# Side-chain replacements in a minibinder against a Nudix hydrolase domain-containing protein

The target is a Nudix hydrolase domain-containing protein from Actinomycetota.

Target sequence: MVWSLRRPAARVVLIDDAQRVFLMHGSDPMRPEKGSWWEIPGGGIEPGETSQDAATRELYEECGFDSVEVGPCIWTQYVEFDFAMYHFKSDERIHLARTSVSSEWDPQGLEALEAAAFEDAQWWSIEELLAAKVKTLPERLLEFLPGILEGDIPTDPIDISPKENQ

Starting binder sequence: SYFSPQELKNILNFAKLIEKKYLESKAKELRKGGDQKKIQKFKQEAITAIQKIYDVFEKQGADSTEVLATLRRVLNDQ

Folding the sequences together gives this model.
């Protein structure tokens, strides 16, 4: 039995002073054969929130980061994916944030499904990501992240949706 | 949808993991001052997720005894 859920979501590409990106290590306990992946923080936008507000709240709730200023929306995507008992249809606004403090992962309010899915988190360099060949969410993260690290920040958000969703 | 016996075992383990994570989140919040609204939110989210798992077992006619026990432990947790 699978419940369908359509939602707007906000996420964050969080980059530290060492040019590393913060990713959480997720898996689907209902589908262990699909392995694991590394994903940027984020979640559903609540009524009355901007995407920036939601990204800020999710950084605190999912990661324990309460001193990070969330910057502009740099990417958008539409994704469909199965997770647990749900089929998600997610319209995502992805924000850039920078921090001078590479804090440890300290979740403060993971939703029940998130608490079951995320095992740990890590600051990744681009070189580490390329070498490890891990699955990432966004799936096109490694395609667009280098430009951001070089300071090439888009003036309008770039659609990074998987090509089958464009 | 119909789940295989191994898939049902994975789903049962998922229910138990939700309970474990709820208890960990509650314990962490109690150490910080015990905000009862946050604890109740954690509890309700766990109940909702485990109840959906229970419904999966029931709809398929599978043995739901362990899922129900997990749900009851969270419901009765103080």
């Amino acid at each position: 039995m699978v419940w369908s859920l359509r939602r707007p979501a906000a996420r964050v590409v969080l980059i530290d002073d060492a040019q590393r990106v913060f990713l959480m290590h997720g898996s689907d306990p209902m589908r262990p054969e699909k392995g694991s992946w590394w994903e940027i923080p984020g979640g559903g936008i609540e009524p009355g929130e901007t995407s920036q507000d939601a990204a800020t709240r999710e950084l605190y709730e999912e990661c324990g980061f309460d001193s990070v200023e969330v910057g502009p929306c740099i990417w958008t995507q539409y994704v469909e994916f199965d997770f647990a008992m749900y089929h998600f249809k997610s319209d995502e606004r992805i924000h850039l944030a920078r921090t001078s403090v590479s804090s440890e992962w300290d979740p403060q309010g993971l939703e029940a499904l998130e608490a079951a899915a995320f095992e740990d988190a890590q600051w990744w360099s681009i070189e580490e990501l390329l070498a490890a060949k891990v699955k990432t969410l966004p799936e096109r993260l490694l395609e667009f992240l280098p430009g951001i690290l070089e300071g090439d920040i888009p003036t309008d958000p770039i659609d990074i949706s998987p090509k089958e969703n464009q | 949808s119909y789940f295989s016996p191994q898939e049902l075992k994975n789903i049962l383990n998922f229910a138990k993991l939700i309970e474990k994570k709820y208890l960990e989140s509650k314990a962490k919040e109690l150490r910080k001052g015990g905000d009862q609204k946050k604890i109740q939110k954690f509890k309700q989210e766990a109940i909702t997720a485990i109840q959906k798992i229970y419904d999966v077992f029931e709809k398929q006619g599978a043995d739901s005894t362990e899922v129900l026990a997990t749900l009851r432990r969270v419901l009765n947790d103080q």

Every structure and binding effect described here comes from computation rather than measurement.

## Ile11Ala

Ile11, in the binder's first helix, rests against target Met30. With alanine in its place, the mutant scores far above the starting design and becomes the baseline, the design on which further replacements are made.

Ala11 still touches Met30. Binder Asn10 now lies against that methionine too and hydrogen-bonds to its backbone, while binder Glu45 gains a hydrogen bond to the backbone of target Ala112. The branched isoleucine probably takes up too much room, and a methyl group lets the neighbouring residues settle closer.

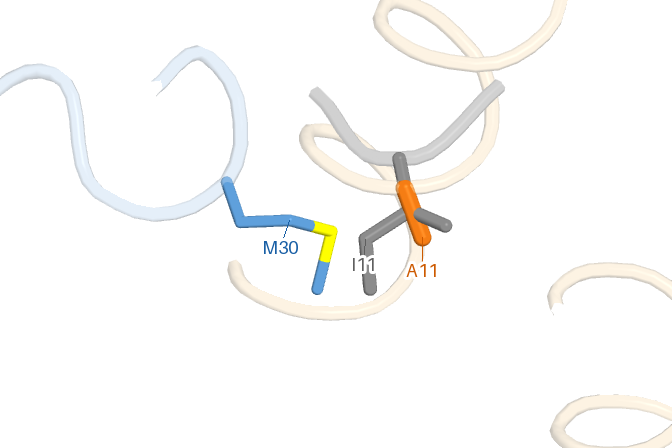
Ile11Ala beside target Met30, with the old side chain in gray, the new one in orange and the target in blue. In every panel, a dashed line is a polar contact in that particular model; the description keeps to bonds found in a majority of the models.

## Ser1His

Ser1, in the loop that begins the binder, only grazes target Met1. The histidine mutant scores about level with the baseline, so serine stays. His1 makes the same glancing contact, which suggests that a larger side chain finds little to hold at this chain end.

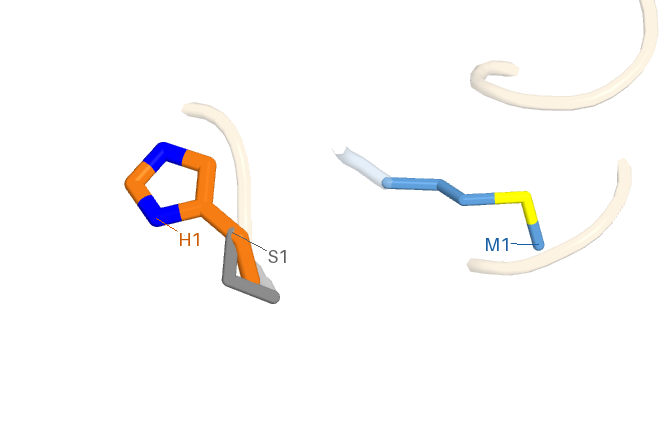
Ser1His, shown with target Met1.

## Lys21Ala and Lys38Glu

Binder Lys21, in the first helix, leans on target Ala115, and binder Lys38, in the second, brushes target Gln108. Replacing them with alanine and glutamate, respectively, gives a mutant that scores below the baseline. Neither replacement is kept.

Ala21 still meets Ala115, but Glu38 has no lasting target contact. Target Met85 gains binder Phe3 and Val56 as partners and loses Phe14, and binder Leu17 parts from target Ala116. Removing the long lysine at position 21 may reseat the first helix, although this pair cannot separate that effect from the charge reversal at 38.

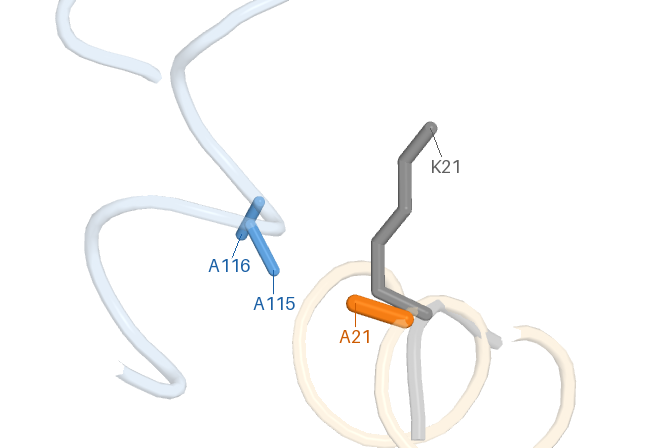
Lys21Ala, shown with target Ala115 and Ala116.

## Phe3Tyr

Phe3 sits in the binder's opening loop against target Met30, and tyrosine adds a hydroxyl to its ring. The mutant scores on a par with the baseline, which keeps phenylalanine.

Tyr3 retains Met30, reaches target Met1 and Met85, and hydrogen-bonds to the Met1 backbone. These additions bring no clear predicted gain in binding, perhaps because the hydroxyl must give up water to make its bond.

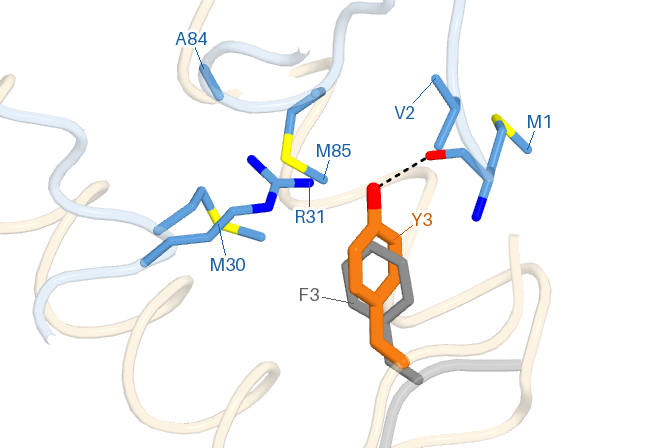
Phe3Tyr among target residues including Met1, Met30 and Met85.

## Lys38Leu

Here leucine replaces Lys38, the second-helix residue that skims target Gln108. Scoring neither clearly above nor below the baseline, the mutant is set aside.

Leu38 touches Gln108 just as lightly, so the positive charge seems dispensable. This casts some suspicion on Lys21Ala in the earlier pair, though removing a charge is a different test from reversing it.

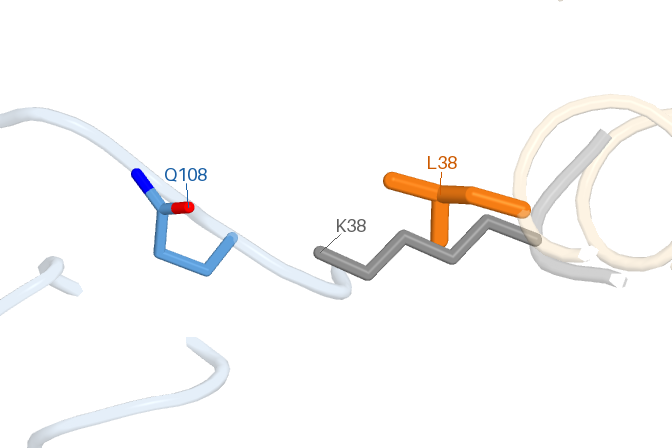
Lys38Leu, shown with target Gln108.

## Lys21Ile

Isoleucine replaces the first-helix Lys21, which lies against target Ala115. This mutant scores below the baseline, and lysine is retained.

Ile21 contacts both Ala115 and Ala116 of the target, but binder Leu17 loses target Pro29, and binder Glu45 loses its hydrogen bond to the target Ala112 backbone. Both mutants at position 21 thus disturb Leu17. A plausible reading is that lysine's long, flexible chain covers Ala115 while leaving the rest of the interface well seated.

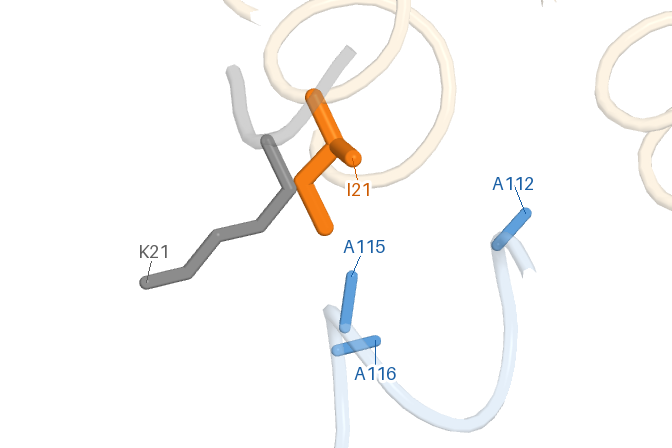
Lys21Ile, shown with target Ala112, Ala115 and Ala116.

## Leu17Trp

Leu17, in the binder's first helix, bridges target Pro29 and Ala116. Tryptophan here scores far below the baseline and is rejected.

The prediction no longer places the binder reliably on the target, so new contacts cannot be assigned. The indole ring is probably too large for a space that accommodates leucine.

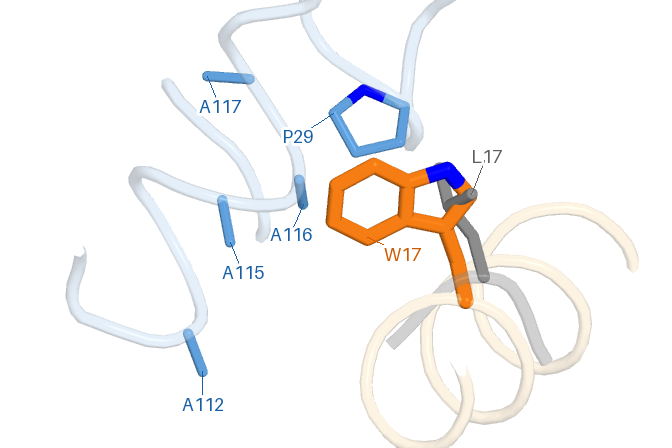
Leu17Trp, with target residues including Pro29, Ala115 and Ala116.

## Ile18Lys and Lys28Arg

Both positions belong to the binder's first helix. Ile18, which becomes lysine, lightly touches target Ala112, Leu113 and Ala116. Lys28, which becomes arginine, forms a salt bridge with target Asp106. Together the replacements score far below the baseline, and both are dropped.

No dependable bound arrangement emerges. Arginine preserves the charge at 28, whereas lysine at 18 would bring a charge up to nonpolar side chains. That makes Ile18Lys the likelier cause, but neither replacement is tested alone.

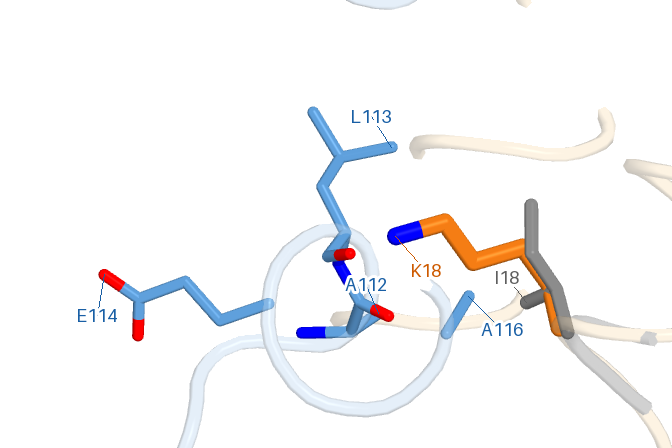
Ile18Lys, with the mutant laid onto the baseline's pose beside target Ala112, Leu113, Glu114 and Ala116.

## Ala49Glu

Ala49, in the binder's second helix, is only just within reach of target Met85, Ala112 and Leu113. The glutamate mutant scores above the baseline and takes over that role.

Glu49 hydrogen-bonds to target Tyr86 and lies against both Tyr86 and Leu113. Binder Lys52 also gains a hydrogen bond to Tyr86. Elsewhere, target Met85 exchanges binder Phe14 for Phe3 and Val56, and binder Lys59 loosens from target Met1. Glutamate seems to suit this mixed surface because its methylene groups cover nonpolar atoms while its carboxylate reaches a polar partner.

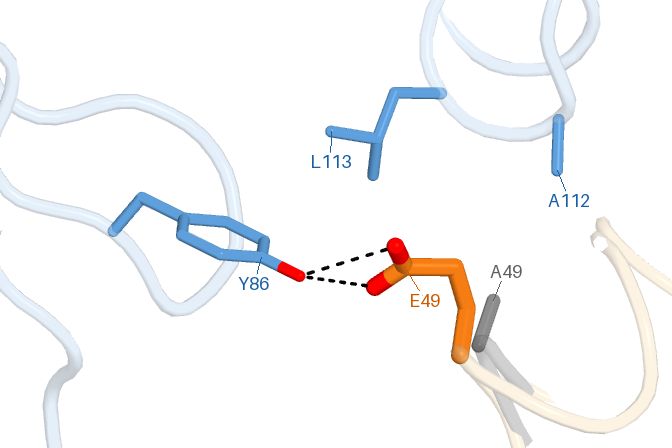
Ala49Glu, shown with target Tyr86, Ala112 and Leu113.

## Glu49Trp and Lys59Arg

In the second helix, tryptophan replaces Glu49, the partner of target Tyr86 and Leu113, and arginine replaces Lys59, which grazes target Met1. The result scores far below the baseline, so Glu49 and Lys59 remain.

Trp49 touches target Met85, Tyr86 and Leu113 but lacks glutamate's hydrogen bond. Binder Lys52 stops resting against Tyr86, and Arg59 makes no persistent target contact. Added bulk and the lost bond at 49 offer a reasonable explanation, though a contribution from Arg59 cannot be excluded.

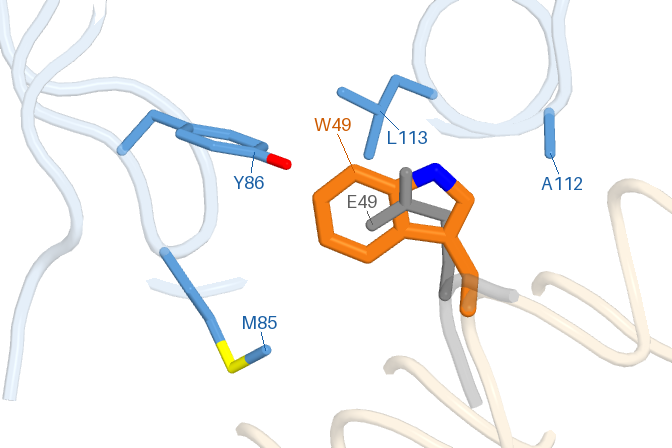
Glu49Trp, shown with target Met85, Tyr86, Ala112 and Leu113.

## Asn10Trp

Asn10, in the binder's first helix, hydrogen-bonds to the backbone of target Met30 and nestles against Met30 and Pro32. Changed to tryptophan, it yields a mutant that scores far below the baseline and is discarded.

Trp10 still touches both residues, but the backbone hydrogen bond is gone. A large ring apparently cannot substitute for a small, well-placed amide on this target loop.

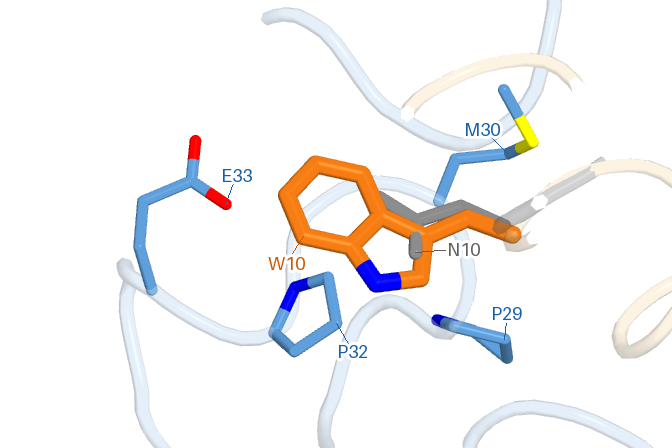
Asn10Trp, shown with target Pro29, Met30, Pro32 and Glu33.

## Thr65Ser

Thr65 lies in the binder's third helix and has no regular contact with the target. Serine scores about the same as the baseline, and threonine stays. Ser65 is also out of contact, so the missing methyl group presumably matters little to the interface.

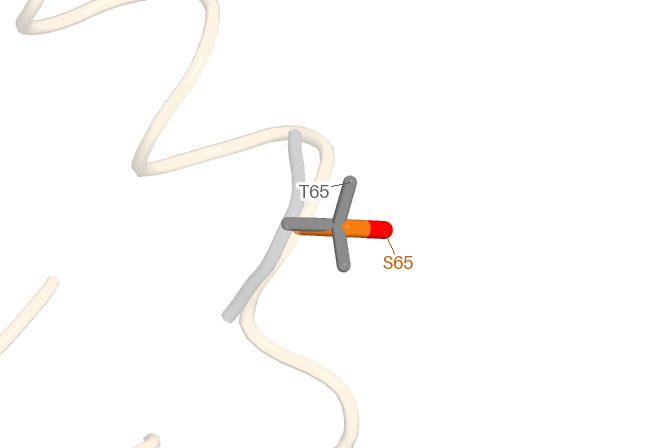
Thr65Ser, with no target residue near enough to draw.

## Lys52Asp

Binder Lys52, in the second helix, lies along target Trp3 and Tyr86 and hydrogen-bonds to the tyrosine. With aspartate here, the design scores below the baseline and is not carried forward.

Asp52 keeps a hydrogen bond to Tyr86 but no longer lies along either aromatic residue, and binder Lys59 regains firmer contact with target Met1. Aspartate is probably too short to cover the rings, and its charge may also repel binder Glu49, one helical turn away.

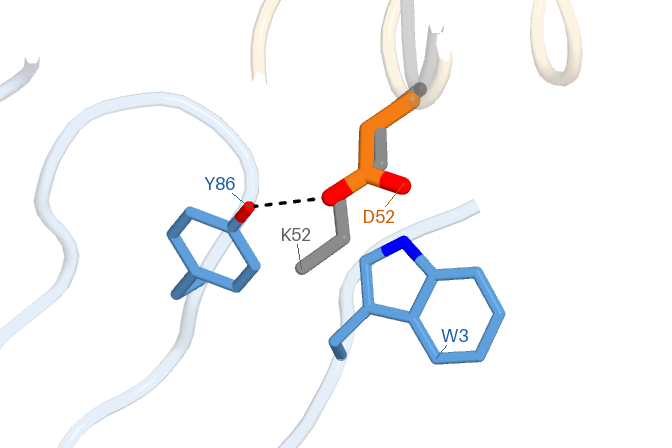
Lys52Asp, shown with target Trp3 and Tyr86.

## Ile18Leu and Ile53Ser

Leucine replaces the first-helix Ile18, now in faint contact with target Ala112, and serine replaces the second-helix Ile53, which rests on target Met85. The pair scores above the baseline, and both replacements enter the new baseline.

Leu18 sits firmly against Ala112, while Ser53 only brushes Met85. Binder Phe42 gains contacts with target Glu111, Ala112 and Ala115. In exchange, binder Phe14 leaves target Ala116, and binder Lys52 no longer lies along target Tyr86, though their hydrogen bond remains. Leucine's different branching, the smaller residue at 53, or both may let the binder settle toward Ala112. Their separate contributions are unknown.

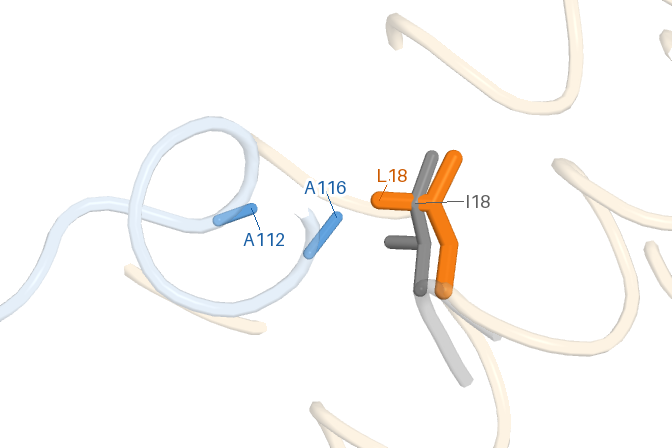
Ile18Leu, shown with target Ala112 and Ala116.

## Asn10Phe

Phenylalanine replaces the first-helix Asn10, which touches target Met30 and Pro32 and bonds to the Met30 backbone. This mutant scores far below the baseline, so asparagine is kept.

The binder shifts on the target. Phe10 contacts target Met30 and Met85, with neither the hydrogen bond nor Pro32. Binder Ala11, Phe14 and Leu17 lose target Met30, Pro29 and Ala116, respectively, while binder Phe3 and Glu7 pick up target Met1 and binder Lys21 reaches Ala116. As with tryptophan, the likely problem is a bulky ring that cannot reproduce the amide's backbone bond.

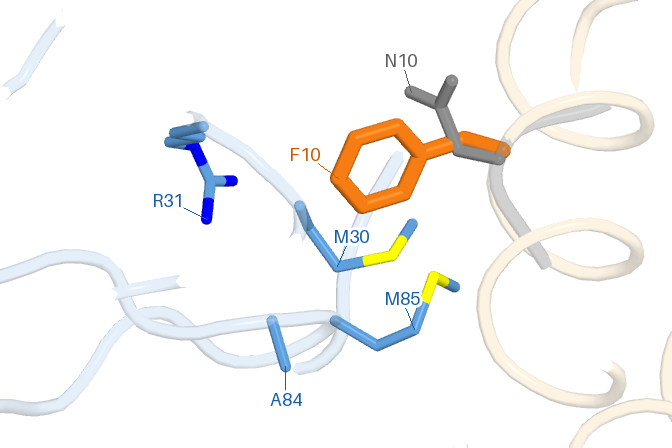
Asn10Phe, with the old binder laid onto the new pose beside target Met30, Arg31, Ala84 and Met85.

## Glu45Gln

Glu45, in the binder's second helix, lies against target Glu111 and hydrogen-bonds to the backbone of target Ala112. Its neutral counterpart, glutamine, scores roughly even with the baseline, which is unchanged.

Gln45 preserves both interactions, and binder Lys52 again lies along target Tyr86. Length and hydrogen bonding appear to matter more here than charge.

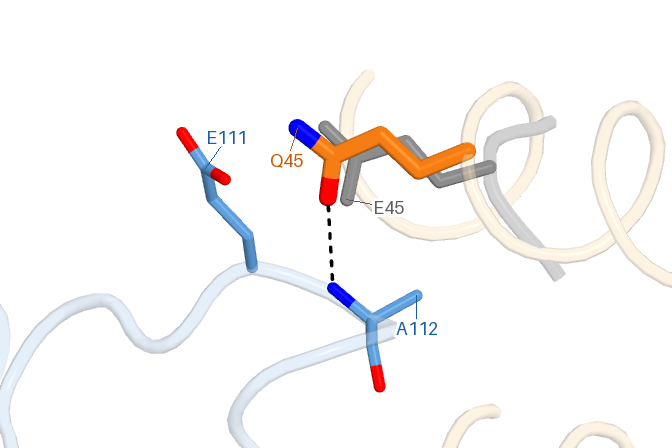
Glu45Gln, shown with target Glu111 and Ala112.

## The resulting design

The best design carries Ile11Ala, Ile18Leu, Ala49Glu and Ile53Ser. It scores far above the starting design, and its interface is predicted with confidence.

Final binder sequence: SYFSPQELKNALNFAKLLEKKYLESKAKELRKGGDQKKIQKFKQEAITEIQKSYDVFEKQGADSTEVLATLRRVLNDQ

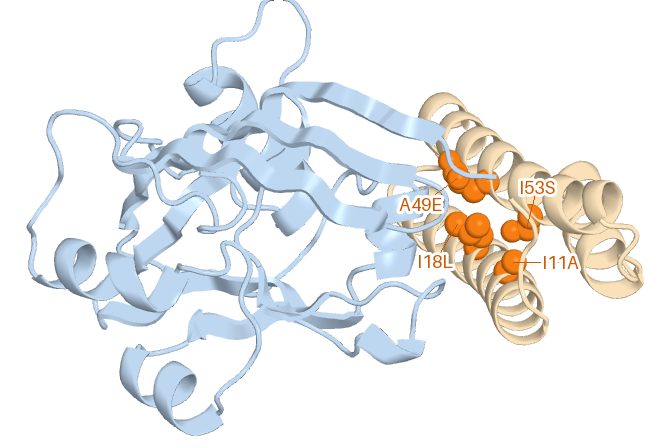
The whole final complex, with the target in pale blue, the binder in pale orange and the side chains that differ from the start as orange spheres.

## What this target wants from a binder

At the target's Pro29 to Pro32 stretch, the predictions favor a close approach by the binder's first helix. This means asparagine at 10 for the backbone hydrogen bond, a small side chain at 11 and a moderate aliphatic one at 17. Binder Phe3 and Phe14 add nonpolar cover for target Met30.

Along target Glu111 to Ala116, they favor a nonpolar residue at binder position 18, with leucine preferred when accompanied by Ser53. They also favor lysine at 21 and either glutamate or glutamine at 45. Binder Phe42 covers this surface too, while nearby binder Lys28 pairs with target Asp106 and binder Lys32 hydrogen-bonds to target Gln108, although none of these is tested alone.

Around target Tyr86 and Trp3, the favored side chains are long with polar tips, as in binder Glu49 and Lys52.

The predictions disfavor aromatic rings at binder position 10, tryptophan at 17, isoleucine at 11 or 21, and aspartate at 52. Lysine at 18, alanine at 21 and tryptophan at 49 are suspect on the evidence of paired replacements. The single replacements tried at 1, 3, 38 and 65 make little difference. Across the series, extra contact alone does not ensure better predicted binding, and the favored side chains are those that fit while preserving the hydrogen bonds around them.